The starting design was a 125-residue nanobody modelled against a bacterial DUF3630 family protein. Every structure and binding verdict here was computed, not measured.

Target sequence: MASSLAAVEEPQMNWRIAQTDRDAEVVMLVNPALDWDSFPTLAEALLQEWELVALERECSADRHSWLLEFEGSRFRLEYEHYSGCWLAVEQPADAEVLLWLARQHQG

Starting nanobody: EVQLLESGGGEVQPGGSLRLSCAASGFTFSDNGMSWYRQAPGKQREWVSGITSDGSTVYAESVKGRFTISRDNAKNTLYLQMSSLRAEDTAVYYCAKYKWKPLPPPPTYRMEMYWGQGTLVTVKP

The two are predicted to dock like this:
Amino acid sequence: MASSLAAVEEPQMNWRIAQTDRDAEVVMLVNPALDWDSFPTLAEALLQEWELVALERECSADRHSWLLEFEGSRFRLEYEHYSGCWLAVEQPADAEVLLWLARQHQG
Amino acid sequence: EVQLLESGGGEVQPGGSLRLSCAASGFTFSDNGMSWYRQAPGKQREWVSGITSDGSTVYAESVKGRFTISRDNAKNTLYLQMSSLRAEDTAVYYCAKYKWKPLPPPPTYRMEMYWGQGTLVTVKP
């Protein structure tokens, strides 16, 4: 029955790692529905999937910057309209945790 | 003043369905993304689902395929249709939106959450 799927499916928002830059200690992220207005709603799904806790949620007219924690390590989730969306570390000591976490969610 | 008022909770059998509503006022509803959270006894509040101002939806893995978030901008109302309910879905369910609090120097803001008072959903053992 082909028409059993006639109901409009809700869009499914999938975060994906576009690039891991080990030298810069940054994980670049993409999500097709992402813009400044949708960022907070979409980011909550990322936090749940990656088991991250938001400690601070800061924004301005052109960017979002959320301070996140994973098991004691801290990262910044950044969004800027022209630069996109990425995770970076607060301190170099957290870089290996970020890179490990990215490997767990590749794909 | 922002107000979020949840309703529609109650007691259901496993496998049952409920529809939660959140009546919103005090802000331009259609310009805001909205979310549902829940808190089971003795546990931390957890995110359940979100919907952007333009209607894109996201779900926690534990509810995907069973819950549907939706909004009616003409009625300033957020909904959560819950089906195939399980004992672990027992919780107080909260409607939520982001609040923008200015930080110096302008134009920097801290985002905080407005919460409703919650509506209790109990799924019988």
């Amino acid at each position: 029955m082909a028409s059993s799927l006639a109901a409009v499916e809700e869009p499914q928002m999938n975060w994906r790692i576009a690039q891991t830059d080990r030298d810069a200690e940054v994980v670049m992220l993409v999500n097709p529905a992402l813009d400044w207005d949708s960022f907070p709603t979409l980011a909550e799904a990322l936090l749940q999937e990656w088991e991250l806790v938001a400690l601070e949620r800061e924004c301005s007219a052109d960017r979002h910057s959320w301070l996140l924690e994973f098991e004691g390590s801290r990262f910044r989730l950044e969004y800027e309209h022209y630069s996109g969306c990425w995770l970076a570390v607060e301190q170099p000591a957290d870089a290996e945790v970020l890179l490990w976490l990215a490997r767990q969610h590749q794909g | 003043e922002v107000q979020l008022l949840e309703s529609g909770g109650g007691e259901v059998q496993p496998g049952g369905s409920l529809r939660l509503s959140c009546a919103a006022s005090g802000f331009t509803f259609s310009d805001n993304g909205m979310s549902w959270y829940r808190q089971a006894p003795g546990k931390q509040r957890e995110w359940v689902s979100g919907i952007t101002s333009d209607g894109s939806t996201v779900y926690a893995e534990s509810v995907k395929g069973r819950f549907t978030i939706s909004r009616d901008n003409a009625k300033n109302t957020l909904y959560l249709q819950m089906s195939s309910l399980r004992a672990e879905d027992t919780a107080v369910y909260y409607c939520a939106k982001y609040k923008w609090k200015p930080l110096p120097p302008p134009p920097t803001y801290r985002m905080e959450m407005y919460w409703g008072q919650g509506t209790l959903v109990t799924v019988k053992p």

Numbering runs sequentially along each chain, without an antibody scheme. The nanobody sat across a helix and a neighbouring strand of the target. On the helical side, framework Y37 hydrogen-bonded to target E44, framework W47 lay against target E44, A45 and Q48, and CDR2 residues T52 and V58 covered target S38, T41 and A45. CDR3 ran along the strand, with Y109 and M111 making backbone-to-backbone hydrogen bonds to target C59 and R57, respectively.

The first variant combined V58->Y in CDR2 with M111->A in CDR3, and its computed binding was far weaker than the start's. Binder V58 had rested on target T41 and A45, while M111 reached target P40, R57 and W66. No reliable pose emerged afterwards. Alanine removes most of a hydrophobic side chain and tyrosine needs much more room than valine, so either change could have been responsible.

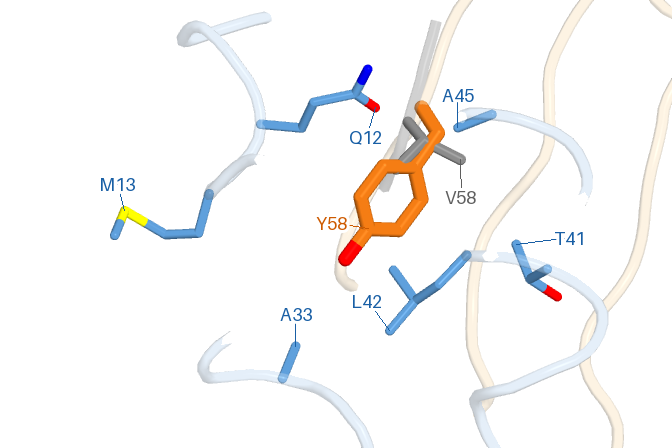
V58->Y near target T41, L42 and A45, with the old side chain in gray, the new one in orange and target residues in blue. Throughout, dashed lines are the polar contacts of just the one model drawn; a bond that most other predictions lack is treated as absent in the text.

The variant with G50->N in CDR2 and Y109->P in CDR3 was expected to bind far less tightly than the start, and could not be placed with confidence. Proline lacks an amide hydrogen, so it may have disrupted the backbone pairing between binder Y109 and target C59. Asparagine also added bulk where binder G50 had just grazed target T41.

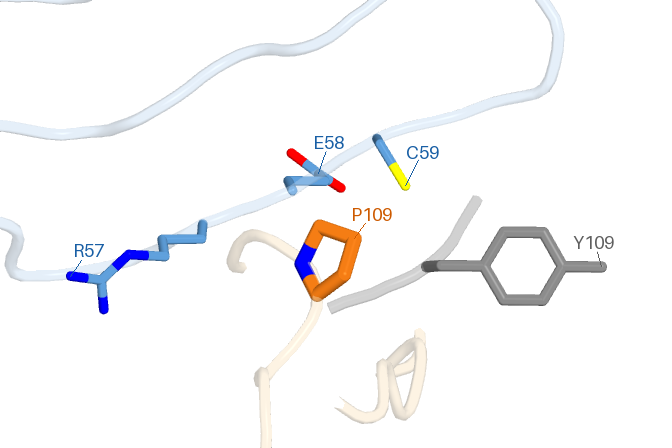
Y109->P laid onto the earlier design's pose, beside target R57, E58 and C59.

For W100->Y in CDR3, predicted affinity went sharply up, and this became the working design. The tryptophan had touched target W36, C59 and H64, whereas tyrosine kept only C59. Losing contacts does not explain a gain, though the smaller aromatic ring may have fitted more comfortably against the strand.

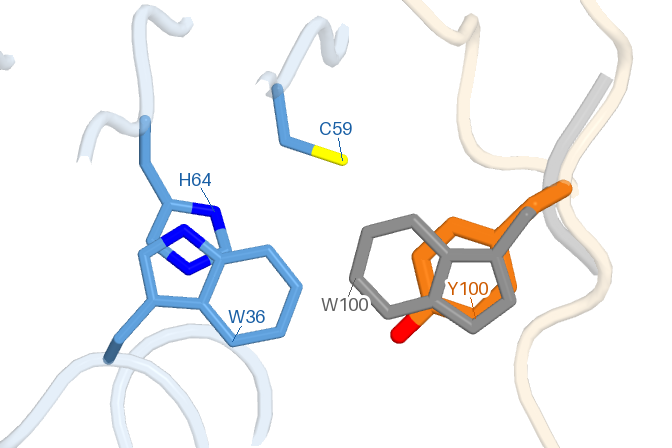
W100->Y with target W36, C59 and H64.

At the same position, the model returned impaired binding for Y100->L, so tyrosine stayed. Leucine hardly reached target C59. Elsewhere, binder T57 lost its hydrogen bond to the backbone of target P11, and binder Y59 lost its hold on target Q12. Taken with the tryptophan result, this suggested that a single flat ring suited the spot better than a larger ring system or a branched aliphatic group.

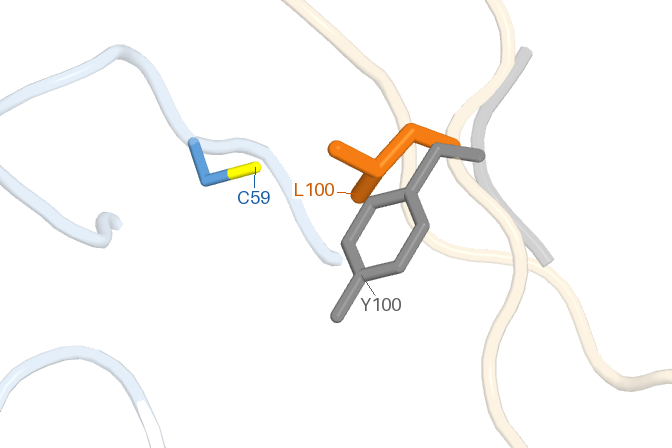
Y100->L beside target C59.

Pairing S56->R in CDR2 with P107->G in CDR3 gave tighter computed binding, and both changes were carried forward. The contacts offered little explanation: before and after, binder position 56 only brushed target A33, and position 107 skimmed target C59, S60 and A61. A few contacts elsewhere even disappeared. Arginine may have complemented this acidic target, or glycine may have relaxed the loop, but neither change was tested alone.

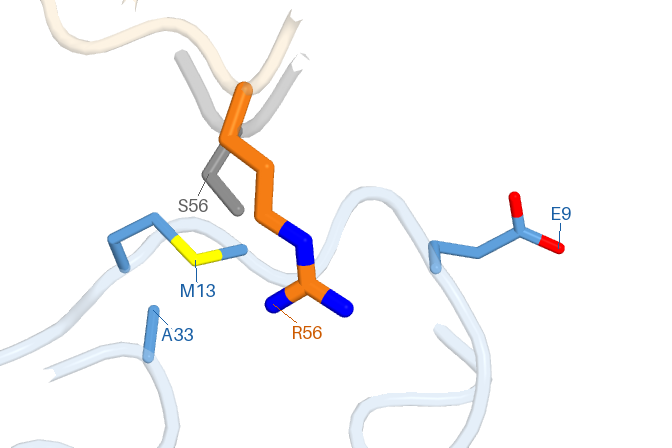
S56->R with target E9, M13 and A33.

The M111->F variant was predicted to bind much less tightly than the working design. Phenylalanine kept this CDR3 position's backbone bond to target R57 and its packing on target P40, R57 and C59, and added target H64 and W66. Touching more residues evidently did not mean fitting better. Perhaps the rigid ring could not adapt to a recess that flexible methionine filled easily.

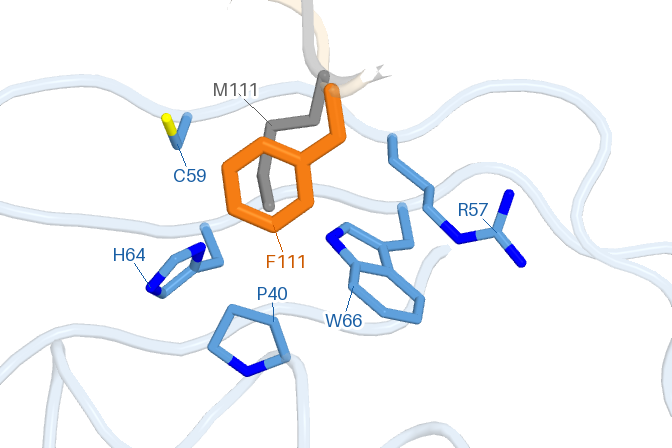
M111->F among target P40, R57, C59, H64 and W66.

With T52->N and R56->T together in CDR2, predicted affinity dropped steeply. Binder N52 still lay against target S38 and traded packing on target T41 for a hydrogen bond, while T56 made no lasting contact. The pose shifted, separating binder W47, V58 and K64 from target Q48, A45 and Q12, respectively. The new polar bond apparently did not make up for the lost packing.

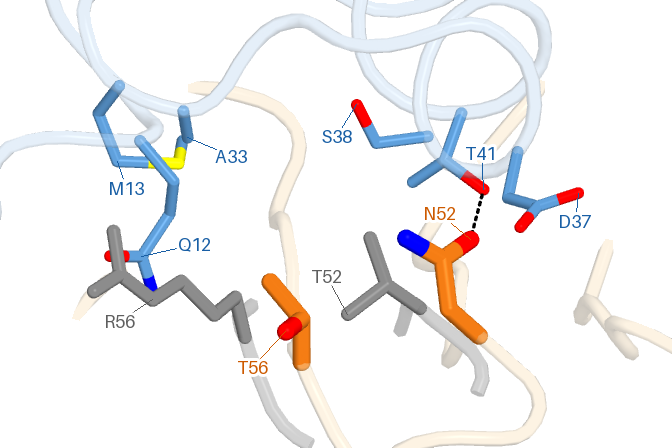
T52->N and R56->T with target residues including A33, D37, S38 and T41.

Modelling I51->T in CDR2 with Y109->V in CDR3 gave severely impaired binding. The contacts did not show why. Binder position 51 remained at the fringe of target T41, and V109 preserved both the backbone bond and the packing with target C59. Threonine might have weakened the hydrophobic support under CDR2, or valine might have been a poor substitute for the broad tyrosine ring.

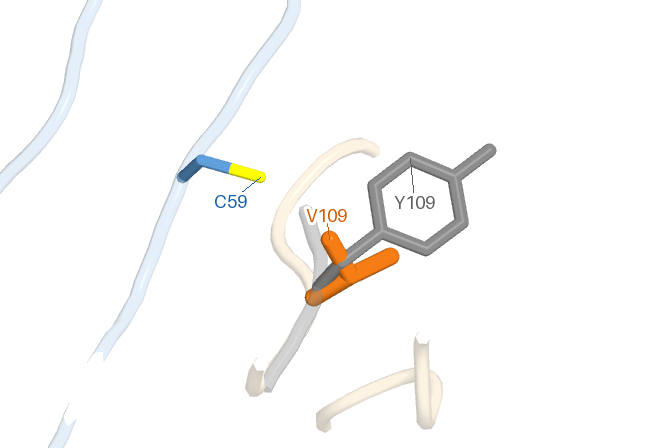
Y109->V beside target C59.

Computed binding for M111->E was far weaker than for the working design. Glutamate retained the backbone bond to target R57 and hydrogen-bonded to target H64 and W66, but gave up methionine's packing on target P40. The nanobody also moved, and its Y98 stopped packing against target E44 and R57. A likely reading is that burying a charge in this partly hydrophobic recess cost more than the hydrogen bonds returned.

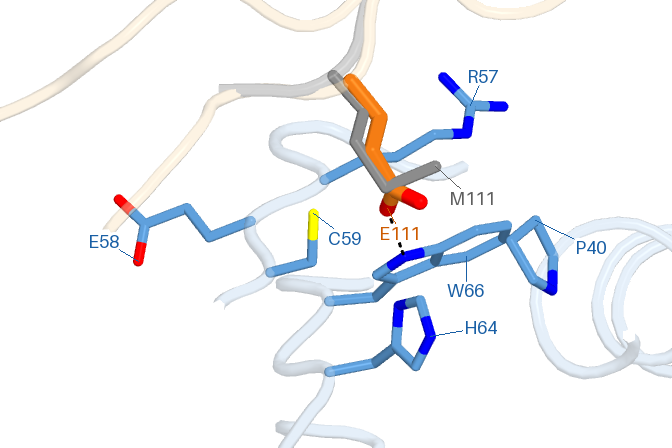
M111->E among target P40, R57, E58, C59, H64 and W66.

The G107->S variant was expected to bind about as well as the working design, and glycine was kept. Either residue at this CDR3 position made only glancing contact with target C59, S60 and A61. Binder Y98 gained a hydrogen bond to the backbone of target P40, while binder K64 came away from target Q12. This edge of the interface seemed to have room for a small polar side chain without rewarding it.

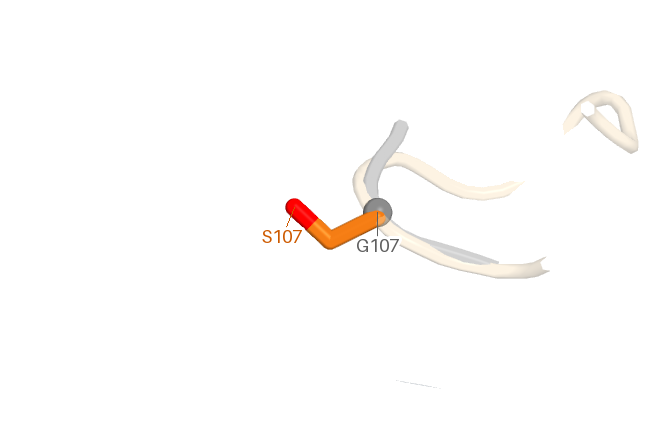
G107->S, with no target residue close enough to be drawn.

Next came I51->P with R56->K, both in CDR2, and predicted affinity fell a long way. The backbone of binder P51 hydrogen-bonded to target T41, and K56 leaned on target M13, where their predecessors had scarcely met the target. Other contacts appeared too, including a salt bridge from binder R110 to target E56. However, binder W47 and V58 lost their packing on target Q48 and A45. Proline may have distorted how CDR2 met the helix, although the lysine could not be cleared of blame.

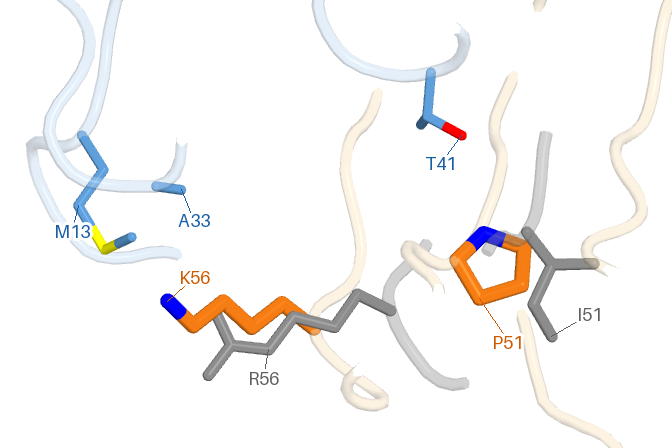
R56->K and I51->P with target M13, A33 and T41.

For G50->T in CDR2 plus R110->T in CDR3, the model reported greatly impaired binding and no dependable pose. In the working design, binder R110 formed a salt bridge with target E58, which neutral threonine cannot replace. The other threonine put a branched side chain close to target T41, where there may have been space only for glycine.

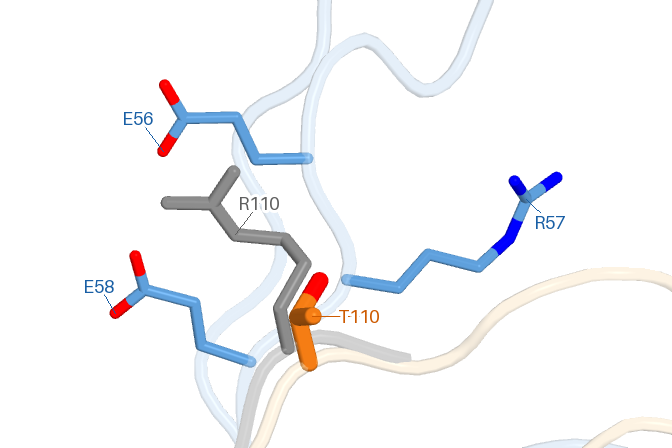
R110->T with target E56, R57 and E58.

Changing the CDR3 neighbours together, Y109->R and R110->D, gave much weaker computed binding. The placement was too uncertain to read new contacts from. Aspartate would put a negative charge where binder R110 had paired with target E58, close to target E56 as well, so repulsion was plausible. Losing the tyrosine that lay against target C59 could also have contributed.

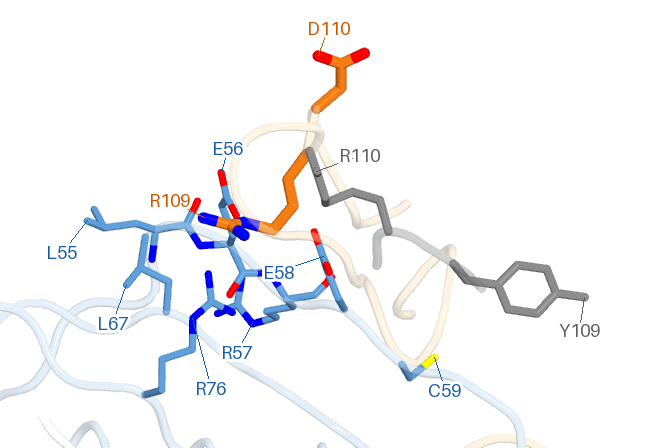
Y109->R and R110->D laid onto the earlier design's pose, near target residues including E56, R57, E58 and C59.

The Y98->K variant was predicted to bind far less tightly than the working design, and yielded no trustworthy pose. This CDR3 tyrosine had spanned the helical and strand sides of the site, touching target P40, E44, R57 and W66 and hydrogen-bonding to E44. Lysine could in principle pair with that glutamate, but it probably failed to replace the ring's packing surface and may have been repelled by target R57.

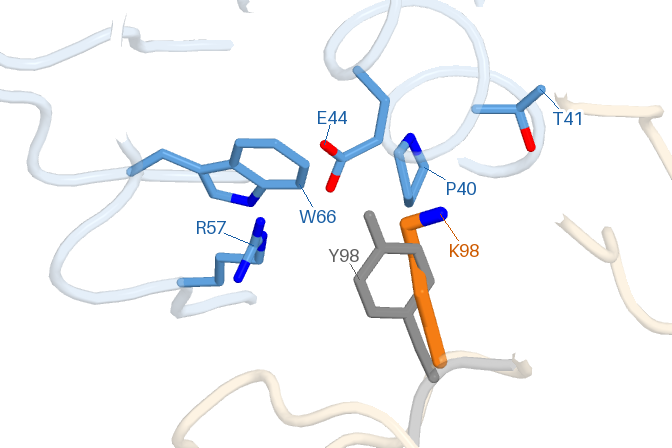
Y98->K laid onto the earlier design's pose, among target P40, T41, E44, R57 and W66.

With G33->L in CDR1 and T108->H in CDR3, predicted affinity rose, and both joined the working design. Binder L33 settled onto target P40 and T41, where glycine had only grazed T41, and H108 made firmer contact with target S60 than threonine had. Binder W47 gained a backbone hydrogen bond to target Q48 and V58 swapped target A45 for L42, while binder T52 and Y98 each lost some packing. Both larger side chains seemed to fill unused space, though their contributions could not be separated.

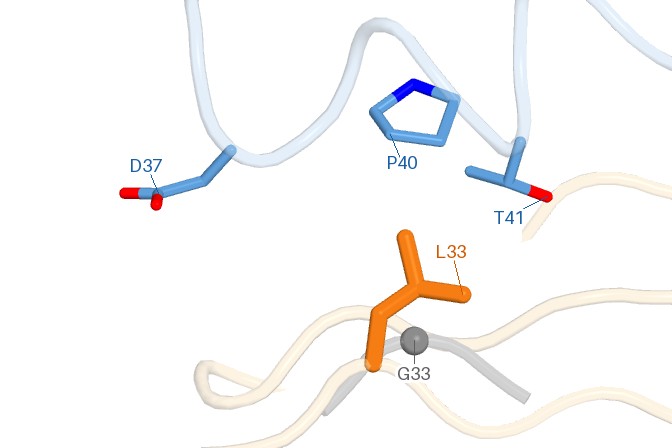
G33->L with target D37, P40 and T41.

The model's verdict on T52->K in CDR2 with Y100->V in CDR3 was heavily impaired binding, with no convincing pose. Binder T52 had rested on target S38, and Y100 on target C59. A long lysine may have crowded the helix despite the nearby target acids D35 and D37, while valine removed the aromatic ring, as leucine had earlier.

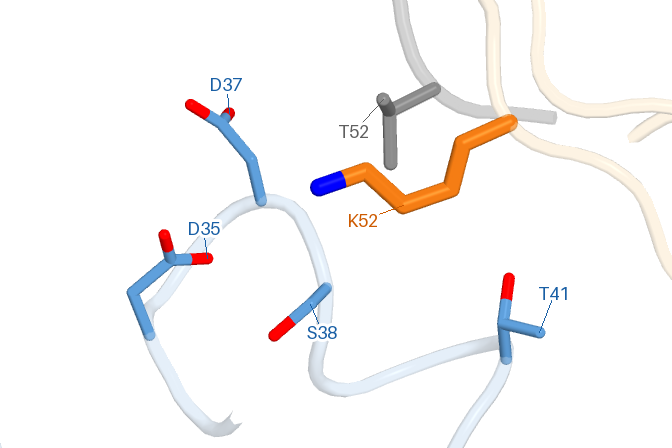
T52->K with target D35, D37, S38 and T41.

The best design overall carried G33->L, S56->R, W100->Y, P107->G and T108->H. It had a confidently modelled interface and was predicted to bind far better than the start.

Final sequence: EVQLLESGGGEVQPGGSLRLSCAASGFTFSDNLMSWYRQAPGKQREWVSGITSDGRTVYAESVKGRFTISRDNAKNTLYLQMSSLRAEDTAVYYCAKYKYKPLPPPGHYRMEMYWGQGTLVTVKP

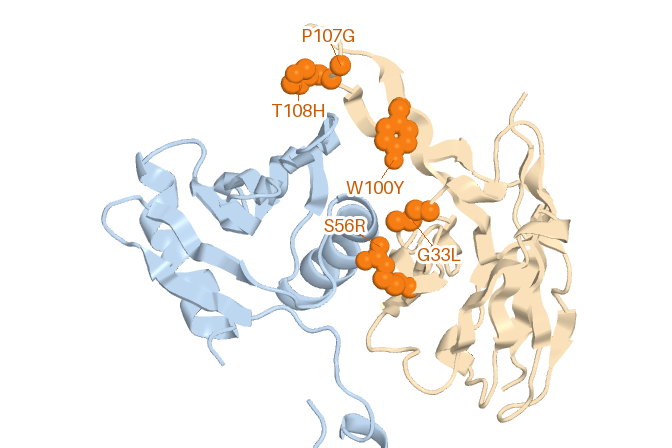
The whole final complex, with the target in pale blue, the binder in pale orange and the side chains that differ from the start as orange spheres.

For this target, the predictions favored a binder that paired its CDR3 backbone with the strand at target R57 and C59 while covering the helix from target P40 to Q48. Single changes gave the clearest preferences, all in CDR3: flexible, uncharged methionine over phenylalanine or glutamate at 111, tyrosine over lysine at 98, and tyrosine over tryptophan or leucine at 100. Binder position 107 accepted glycine or serine.

In the final model, the helix was covered by the binder's hydrophobic L33, W47 and V58 and compact T52, with Y37 and Y98 hydrogen-bonding to target E44. Binder L103, H108 and Y109 lined the strand. Binder R56 by then formed a salt bridge with target D35 and a hydrogen bond to the backbone of target A33, consistent with positive charge suiting that edge.

On the less direct evidence of paired changes, the predictions also favored keeping binder G50, I51, T52, Y109 and R110. They argued against proline at 51 or 109, negative charge facing target E56 and E58, and new contacts gained at the expense of the binder's existing packing on the helix.